Client: The antibody covers a patch of helix and loop where greasy side chains sit beside acidic ones. The target is a bacterial 4Fe-4S ferredoxin-type domain-containing protein, possibly one domain of it. Its sequence: MSLRKDDVFIAVELSDAVAGDPALGAKLDEVCPVGIFKGTESGADIVQENLDECVLCGLCYDAAPEGGVAVLKLYEDGAPLR

Client: The binder is an antibody Fv, heavy and light variable domains, numbered sequentially along each chain. The starting sequences: VH: EVQLVESGGGLVQPGGSLRLSCAASEFTISDYFMSWVRQAPGKGLEWVSVIFKKGFTLYADSVKGRFTISRDNSKNTLYLQMNSLRAEDTGVYYCARTEKLTFDYWGQGTLVTVSS VL: DIQMTQSPSSLSASVGDRVTITCQASQDIVRRLNWYQQKPGKAPKLLIFDASNLQTGVPSRFSASGSGTDFTFTISSLQPEDIATYYCHQGLIYPWTFGQGTRLEIK

Co-folded model of the target and the binder:
Amino acid sequence: MSLRKDDVFIAVELSDAVAGDPALGAKLDEVCPVGIFKGTESGADIVQENLDECVLCGLCYDAAPEGGVAVLKLYEDGAPLR
Amino acid sequence: EVQLVESGGGLVQPGGSLRLSCAASEFTISDYFMSWVRQAPGKGLEWVSVIFKKGFTLYADSVKGRFTISRDNSKNTLYLQMNSLRAEDTGVYYCARTEKLTFDYWGQGTLVTVSS
Amino acid sequence: DIQMTQSPSSLSASVGDRVTITCQASQDIVRRLNWYQQKPGKAPKLLIFDASNLQTGVPSRFSASGSGTDFTFTISSLQPEDIATYYCHQGLIYPWTFGQGTRLEIK
Repeated sequence: MSLRKDDVFIAVELSDAVAGDPALGAKLDEVCPVGIFKGTESGADIVQENLDECVLCGLCYDAAPEGGVAVLKLYEDGAPLR
Repeated sequence: EVQLVESGGGLVQPGGSLRLSCAASEFTISDYFMSWVRQAPGKGLEWVSVIFKKGFTLYADSVKGRFTISRDNSKNTLYLQMNSLRAEDTGVYYCARTEKLTFDYWGQGTLVTVSS
Repeated sequence: DIQMTQSPSSLSASVGDRVTITCQASQDIVRRLNWYQQKPGKAPKLLIFDASNLQTGVPSRFSASGSGTDFTFTISSLQPEDIATYYCHQGLIYPWTFGQGTRLEIK
């Protein structure tokens, strides 16, 4: 089971492994310039109200293991940013 | 009412440096993205740089490595350090408040002239 | 980079006329398009954001529409104070690019 939040513009997904890892949650919190990720004691949350500020920079991909995060471009039929 | 006031423009030789300031009032600059946008004489608008709420920065390719955007939150002031200036950097430099990638408030601009 | 192309580059119209300016993006920008007005010797001013939303304090004679790549901006009844250059601007992907501008004059 993965964590996902959708806005009109993008959707963001975290794998179960990333969503449940406080170290990765903290790293995602640190690297996202617009605050889409929140590090928690149990892992990571996705901040719904900040999804529309995403600048498609890909820093979250760099911070997580392959397949651990996806930014889906809903205006391109859900095509992933990477 | 939101106000942005630029200063620090002037005449400078190629290769020189200038530091622009933008004093903000009626809002806290760290709550917003803040941008510099420039306009060459008789030309259109060009985005130059942005600083995000958390301090991350982006630059247009034409200025990357030469310009540095920064802010002093205690003075509610945005800065643009411009080094290695070129003739093509000539223009009016506007400070703009940015919300959802939209420039909703602009200063009046400060003129930078790079000329031998 | 996303290229923004405005049409026309300039136009003259009479007070009371309906004025339409178009903006075309080189790729799909959804509704991330803004319109700015720049009066002679002044800073730009935001009029319209997210393709069709009127900024607070902007007169209702201004409107806009579109999505994807094709956008329009309309002044329903031109007023003398509307002499300006109008710019479209995409807010989807940096560098956030402007159209070349449309210079509007009153004849």

Consultant: A caution first: the structures here are models, and each verdict on binding, up, down or unchanged, is a computed one. Nobody knows whether any of these designs really binds.

In the starting model, heavy Phe33, Phe52 and Phe56 cover the target's Pro33, Val34, Val55 and Leu59. Heavy Lys54 pairs with the target's Asp29 and heavy Lys100 with its Asp52. On the light side, Val30 and Leu92 meet the target's Tyr75, Leu92 and Arg32 meet Phe9, Ile93 meets Leu56, and Trp96 rests on Val55.

Client: Take heavy F52Q/light V30L as the first round. Heavy Phe52 lies against the target's Pro33, Val34 and Val55, and light Val30 against Tyr75. What happens?

Consultant: The double mutant is predicted to bind worse, so the starting design remains the working design. The model offers no trustworthy placement for either new side chain. Heavy Gln52 is polar where the target is greasy, which may be the problem, but light Leu30 changed at the same time and the blame can't be divided.

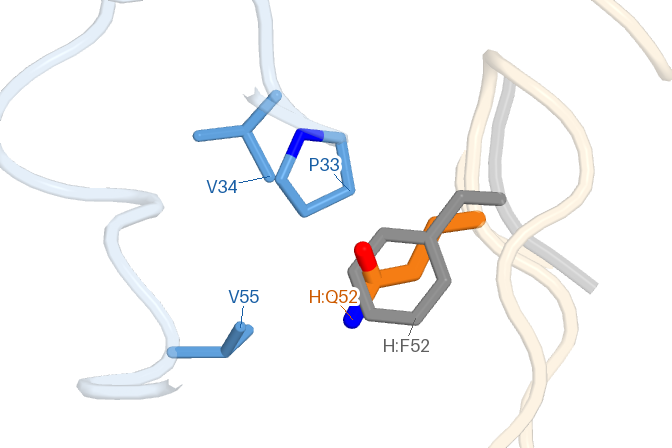
Heavy F52Q near the target's Pro33, Val34 and Val55, with the old side chain in gray, the new one in orange and the target's residues in blue. In every panel, a dashed line is a polar contact in that particular model; the description keeps to bonds found in a majority of the models.

Client: Now heavy F52E by itself, at the same Pro33, Val34 and Val55 pocket.

Consultant: By the score, this one is inferior, and the working design is unchanged. No reliable contacts can be read for heavy Glu52. A plausible reason is that it swaps a greasy ring for a negative charge, facing apolar residues on a target that already has acids nearby.

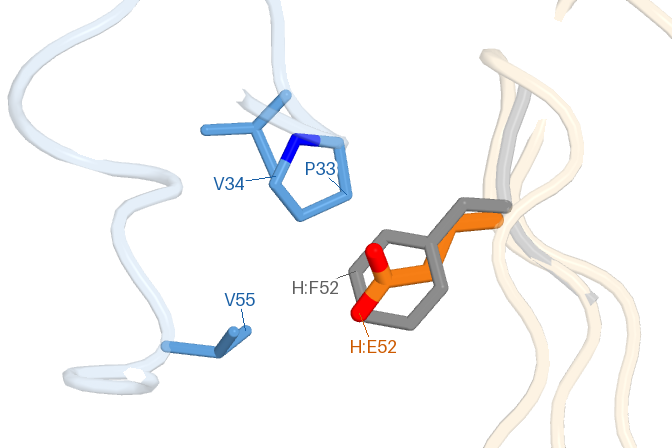
Heavy F52E laid onto the earlier design's pose, with the target's Pro33, Val34 and Val55.

Client: On the light chain, what about L92R? Leu92 touches the target's Phe9 and Tyr75.

Consultant: Light L92R is predicted to bind worse and is not kept. The model can't settle where Arg92 goes. My inference is that a charged side chain is a poor exchange for an apolar one between two aromatic residues.

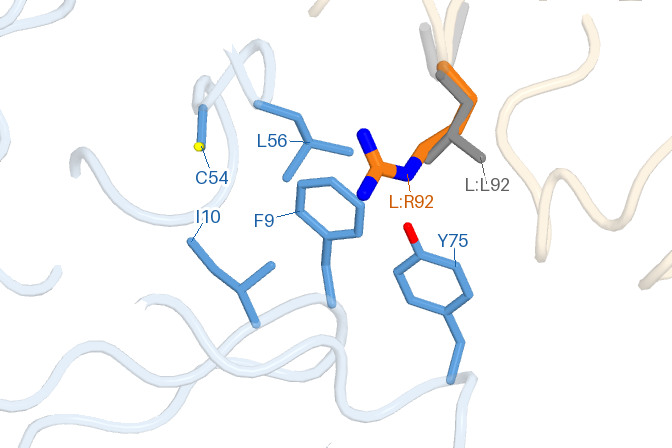
Light L92R laid onto the earlier design's pose, with the target's Phe9, Ile10, Cys54, Leu56 and Tyr75.

Client: Next comes a pair, heavy F52Y/light L92A. The old residues are the same two: heavy Phe52 on Pro33, Val34 and Val55, light Leu92 on Phe9 and Tyr75.

Consultant: Again the score puts the variant below the working design, which stays. Neither new side chain has a dependable position. Heavy Tyr52 keeps the ring but adds a polar hydroxyl, while light Ala92 is much smaller than leucine. Either could cost something, and this round can't say which does.

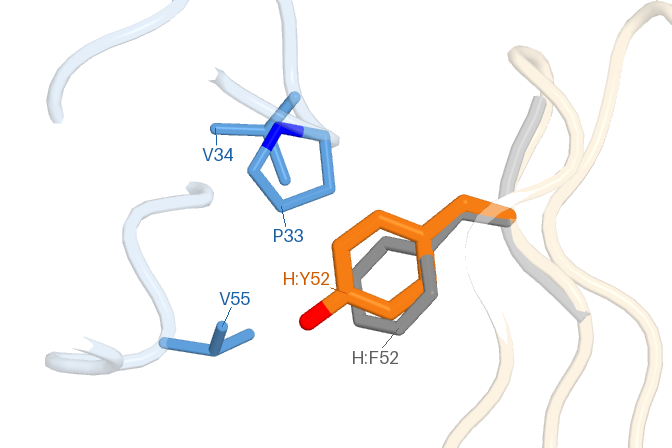
Heavy F52Y laid onto the earlier design's pose, with the target's Pro33, Val34 and Val55.

Client: Then heavy F56N. Phe56 sits on the target's Pro33 and Leu59.

Consultant: Here the prediction is far better binding, and Asn56 is carried forward in a new working design. Its side chain hydrogen-bonds to the backbone of the target's Glu30 and still rests on Pro33, though contact with Leu59 is gone. The likely gain is that polar bond, which phenylalanine's side chain can't make.

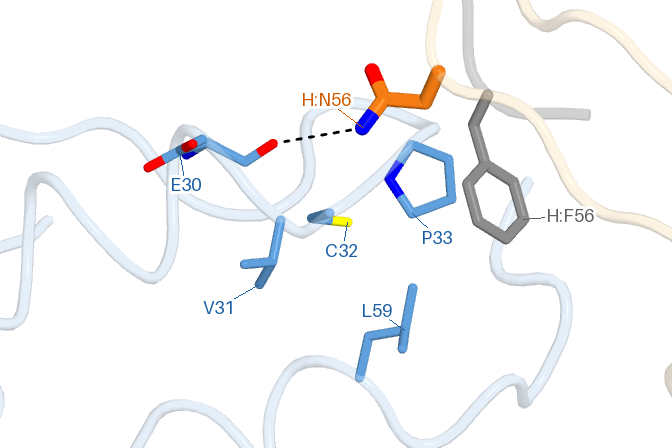
Heavy F56N with the target's Glu30, Val31, Cys32, Pro33 and Leu59.

Client: With Asn56 in place, consider heavy K100R/L101D. Lys100 forms a salt bridge with the target's Asp52, and Leu101 lies on Val55.

Consultant: This pair is inferior by the score, so the working design holds. Arg100 moves its salt bridge to the target's Glu53, and Asp101 finds no steady partner. Elsewhere, light Tyr94 gains Val55, but heavy Phe52 loses Val34, heavy Asn56 loses Pro33 and light Trp96 loses Val55. Placing a negative Asp101 near the target's acids may hurt, though the two mutations were never separated.

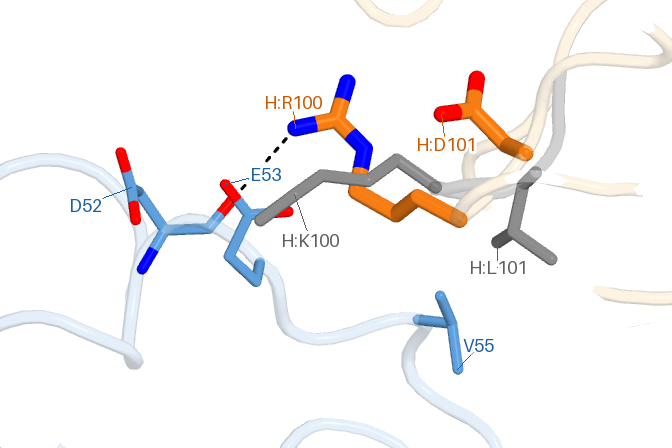
Heavy K100R/L101D with the old binder laid onto the new pose, and the target's Asp52, Glu53 and Val55.

Client: What of heavy F52Y/light V30T? Heavy Phe52 still covers Pro33, Val34 and Val55, and light Val30 still meets Tyr75.

Consultant: It is predicted to bind far worse, and neither mutation is kept. Once more the model gives no firm position for either replacement. Both add a hydroxyl to a side chain in greasy surroundings, a possible cause, but their shares can't be told apart.

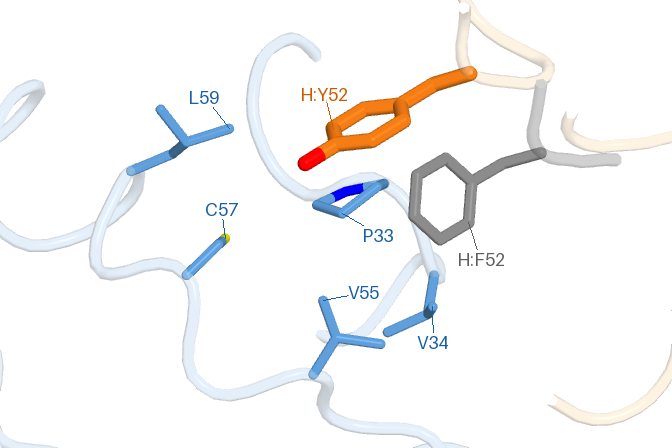
Heavy F52Y with the target's Pro33, Val34, Val55, Cys57 and Leu59.

Client: And heavy F52A/light Y94R? Phe52 has the same three neighbors, while light Tyr94 only grazes the target's Val55.

Consultant: The score drops a long way, and the working design is retained. Neither Ala52 nor Arg94 has a pose worth interpreting. Alanine is too small to replace the ring's apolar surface, which may explain part of the loss; the contribution of light Arg94 remains open.

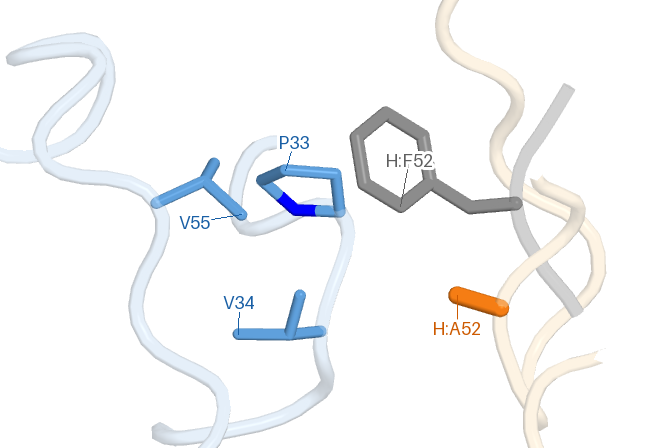
Heavy F52A with the target's Pro33, Val34 and Val55.

Client: Back to light position 92, this time L92M. In the current model Leu92 touches the target's Phe9, Leu56 and Tyr75.

Consultant: Light L92M is superior by the score, and Met92 joins the working design. Its listed partners are exactly the same three, so the contacts don't explain the improvement. What can be said is that methionine is also apolar, and its long, flexible side chain may simply fit a little better.

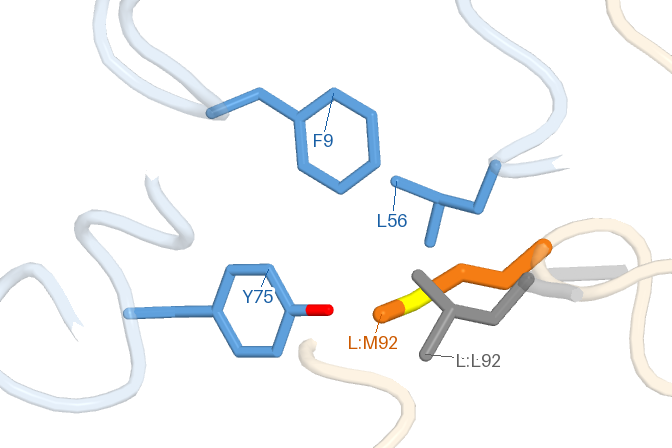
Light L92M with the target's Phe9, Leu56 and Tyr75.

Client: Now light W96R. Trp96 rests on the target's Val55.

Consultant: Predicted binding becomes far worse, so Trp96 stays. Arg96 can't be placed with confidence. The likely reason is the loss of a broad apolar ring against valine, replaced by a charge that valine can't satisfy.

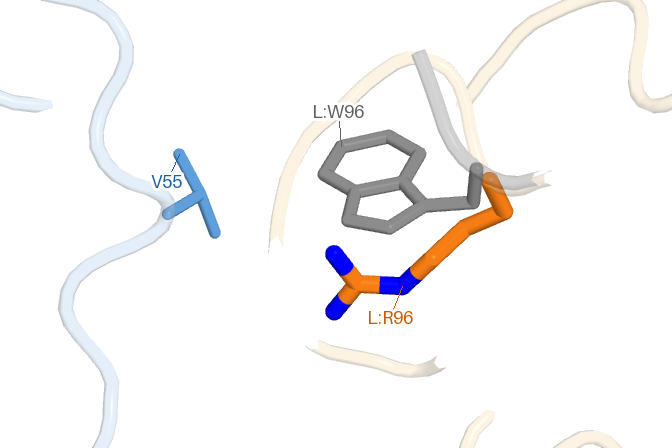
Light W96R laid onto the earlier design's pose, with the target's Val55.

Client: Try two tyrosines on the heavy chain, K53Y/N56Y. Lys53 just reaches the target's Glu53, and Asn56 has its hydrogen bond to Glu30's backbone and its contact with Pro33.

Consultant: The double mutant is predicted to bind worse and is set aside. Tyr53 turns to the target's Val34, and Tyr56 covers Pro33 and Leu59. In exchange, Asn56's bond to Glu30 disappears, as does heavy Lys54's to the backbone of Cys32, and light Met92 leaves Leu56. Extra aromatic contact apparently doesn't repay the lost polar contacts, but this round can't say which tyrosine matters more.

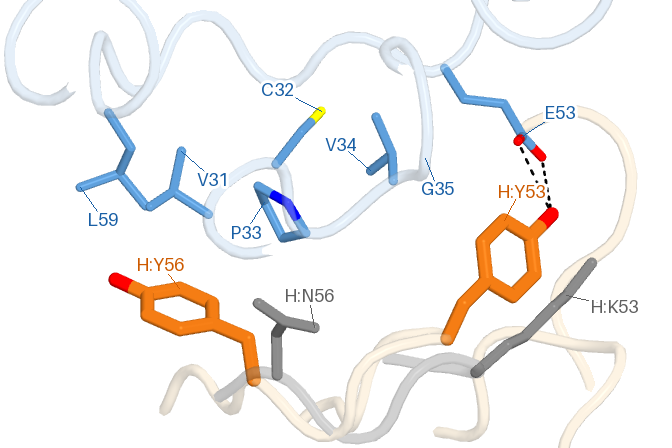
Heavy K53Y/N56Y with the target's Val31, Cys32, Pro33, Val34, Gly35, Glu53 and Leu59.

Client: Then a cross-chain pair, heavy L101K/light R31Y. Leu101 barely meets the target's Val55, and Arg31 has no steady contact.

Consultant: The score is better, and both mutations enter the working design. Heavy Lys101's side chain hydrogen-bonds to the backbone of the target's Asp52 and Cys54 and lies along Glu53; light Tyr31 packs against Phe9. Light Asp28 gains Tyr75 and light Val30 gains Phe9, while light Arg32 loses its bond to Asp52's backbone and light Met92 loses Phe9 and Leu56. A positive lysine suits this acidic stretch, and an aromatic ring suits Phe9, but the gain belongs to the pair.

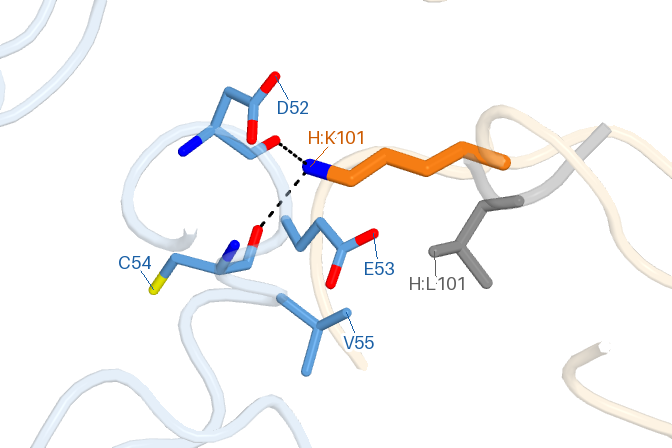
Heavy L101K with the target's Asp52, Glu53, Cys54 and Val55.

Client: With that design as the base, what does heavy N56Y do alone? Asn56 still bonds to Glu30's backbone and touches Pro33.

Consultant: It is far inferior by the score, and Asn56 is kept. Tyr56 covers Pro33 and Leu59, as phenylalanine did at the start, but can't keep the bond to Glu30. Heavy Lys54 gains Pro33, light Arg32 gains a salt bridge with Asp52 and light Met92 regains Phe9, yet the prediction still falls. The missing hydrogen bond is the likeliest reason.

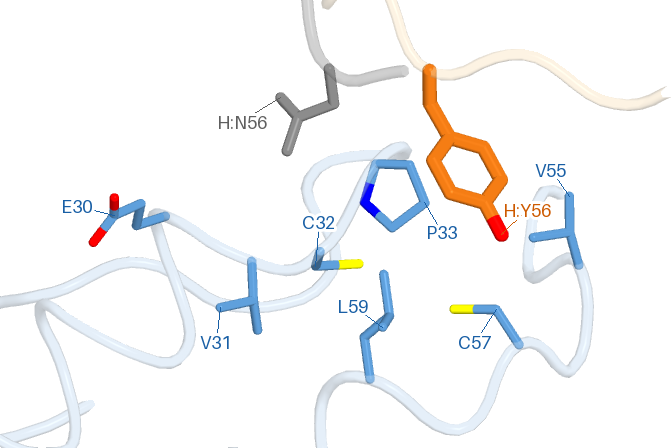
Heavy N56Y with the target's Glu30, Val31, Cys32, Pro33, Val55, Cys57 and Leu59.

Client: How about heavy E99K? Glu99 has no steady contact with the target.

Consultant: It is predicted to bind far worse, and Glu99 remains. Lys99 has no steady contact either. Heavy Phe52 loses Val34 and Val55, and heavy Asn56 loses its bond to Glu30, despite small gains by light Arg32 and Met92. Why a residue this remote should disturb them, the contacts don't show. A positive charge isn't automatically helpful, even opposite an acidic target.

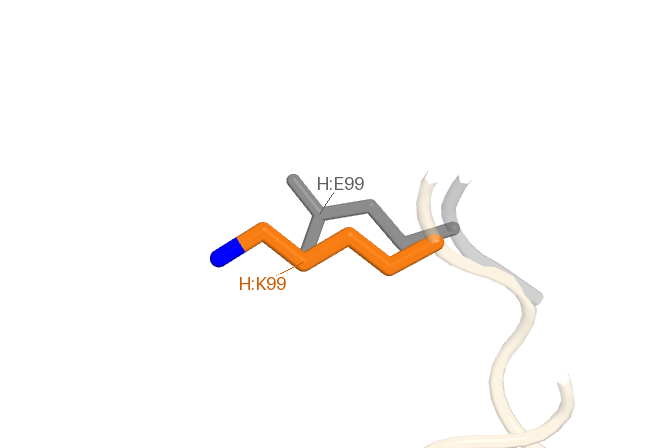
Heavy E99K with the old binder laid onto the new pose; no target residue lies close enough to be drawn.

Client: And heavy K53Y on its own? Lys53 now forms a salt bridge with the target's Glu53.

Consultant: Predicted binding is again far worse, and the working design is unchanged. Tyr53 packs on the target's Val34 instead. Heavy Asn56 loses its bond to Glu30 and light Val30 loses Phe9, while light Met92 gains Phe9. The simplest inference is that an uncharged ring can't replace lysine's attraction to Glu53.

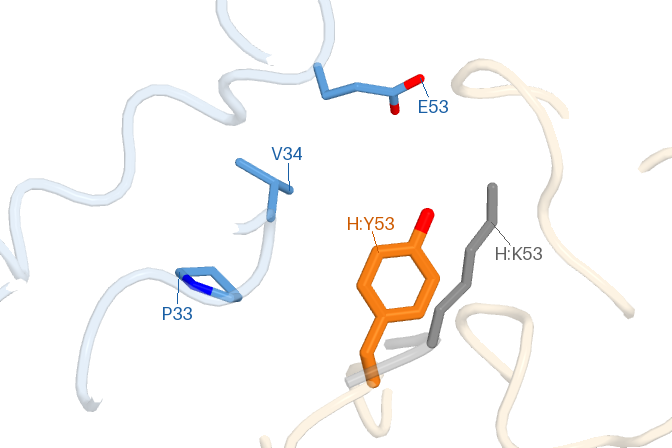
Heavy K53Y with the target's Pro33, Val34 and Glu53.

Client: Which design ends up on top?

Consultant: The one carrying heavy F56N and L101K with light R31Y and L92M. It is predicted to bind far better than the starting design. Its sequences: VH: EVQLVESGGGLVQPGGSLRLSCAASEFTISDYFMSWVRQAPGKGLEWVSVIFKKGNTLYADSVKGRFTISRDNSKNTLYLQMNSLRAEDTGVYYCARTEKKTFDYWGQGTLVTVSS VL: DIQMTQSPSSLSASVGDRVTITCQASQDIVYRLNWYQQKPGKAPKLLIFDASNLQTGVPSRFSASGSGTDFTFTISSLQPEDIATYYCHQGMIYPWTFGQGTRLEIK

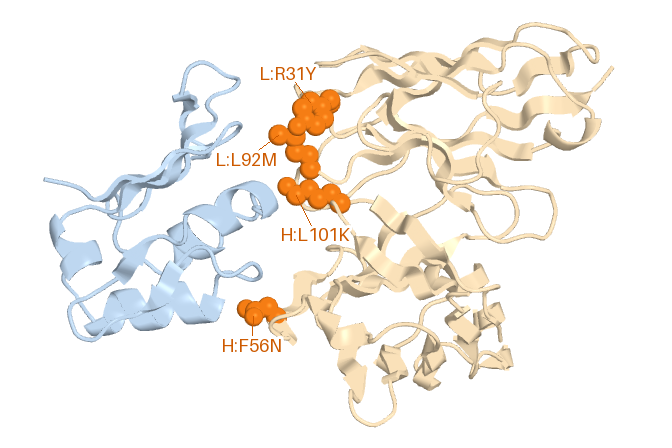
The whole final complex, target in pale blue and binder in pale orange, with the side chains that differ from the start as orange spheres.

Client: So what does this target want from a binder?

Consultant: The predictions favor a greasy center with polar and positive contacts around it. Heavy position 52 should keep phenylalanine against Pro33, Val34 and Val55: glutamate alone scores worse, and glutamine, tyrosine and alanine do so in pairs. Light 96 wants its tryptophan on Val55, not arginine. Light 92 wants an apolar side chain, with methionine ahead of leucine and arginine behind; alanine was tried only in a pair.

At heavy 56, a small polar asparagine that can reach Glu30's backbone is favored over a large aromatic ring. Heavy 53 should stay lysine, facing Glu53. Heavy 101 appears to suit lysine beside Asp52 and Glu53, and light 31 tyrosine on Phe9, though those two were tested only together. Aspartate at heavy 101 did poorly alongside another change.

Avoid charges against the valines, extra rings that cost polar contacts, and positive charge added without regard to position, as heavy Glu99 warns. Heavy Phe33 and Lys54 and light Ile93 also touch the target, but they were never varied, so their importance remains a guess.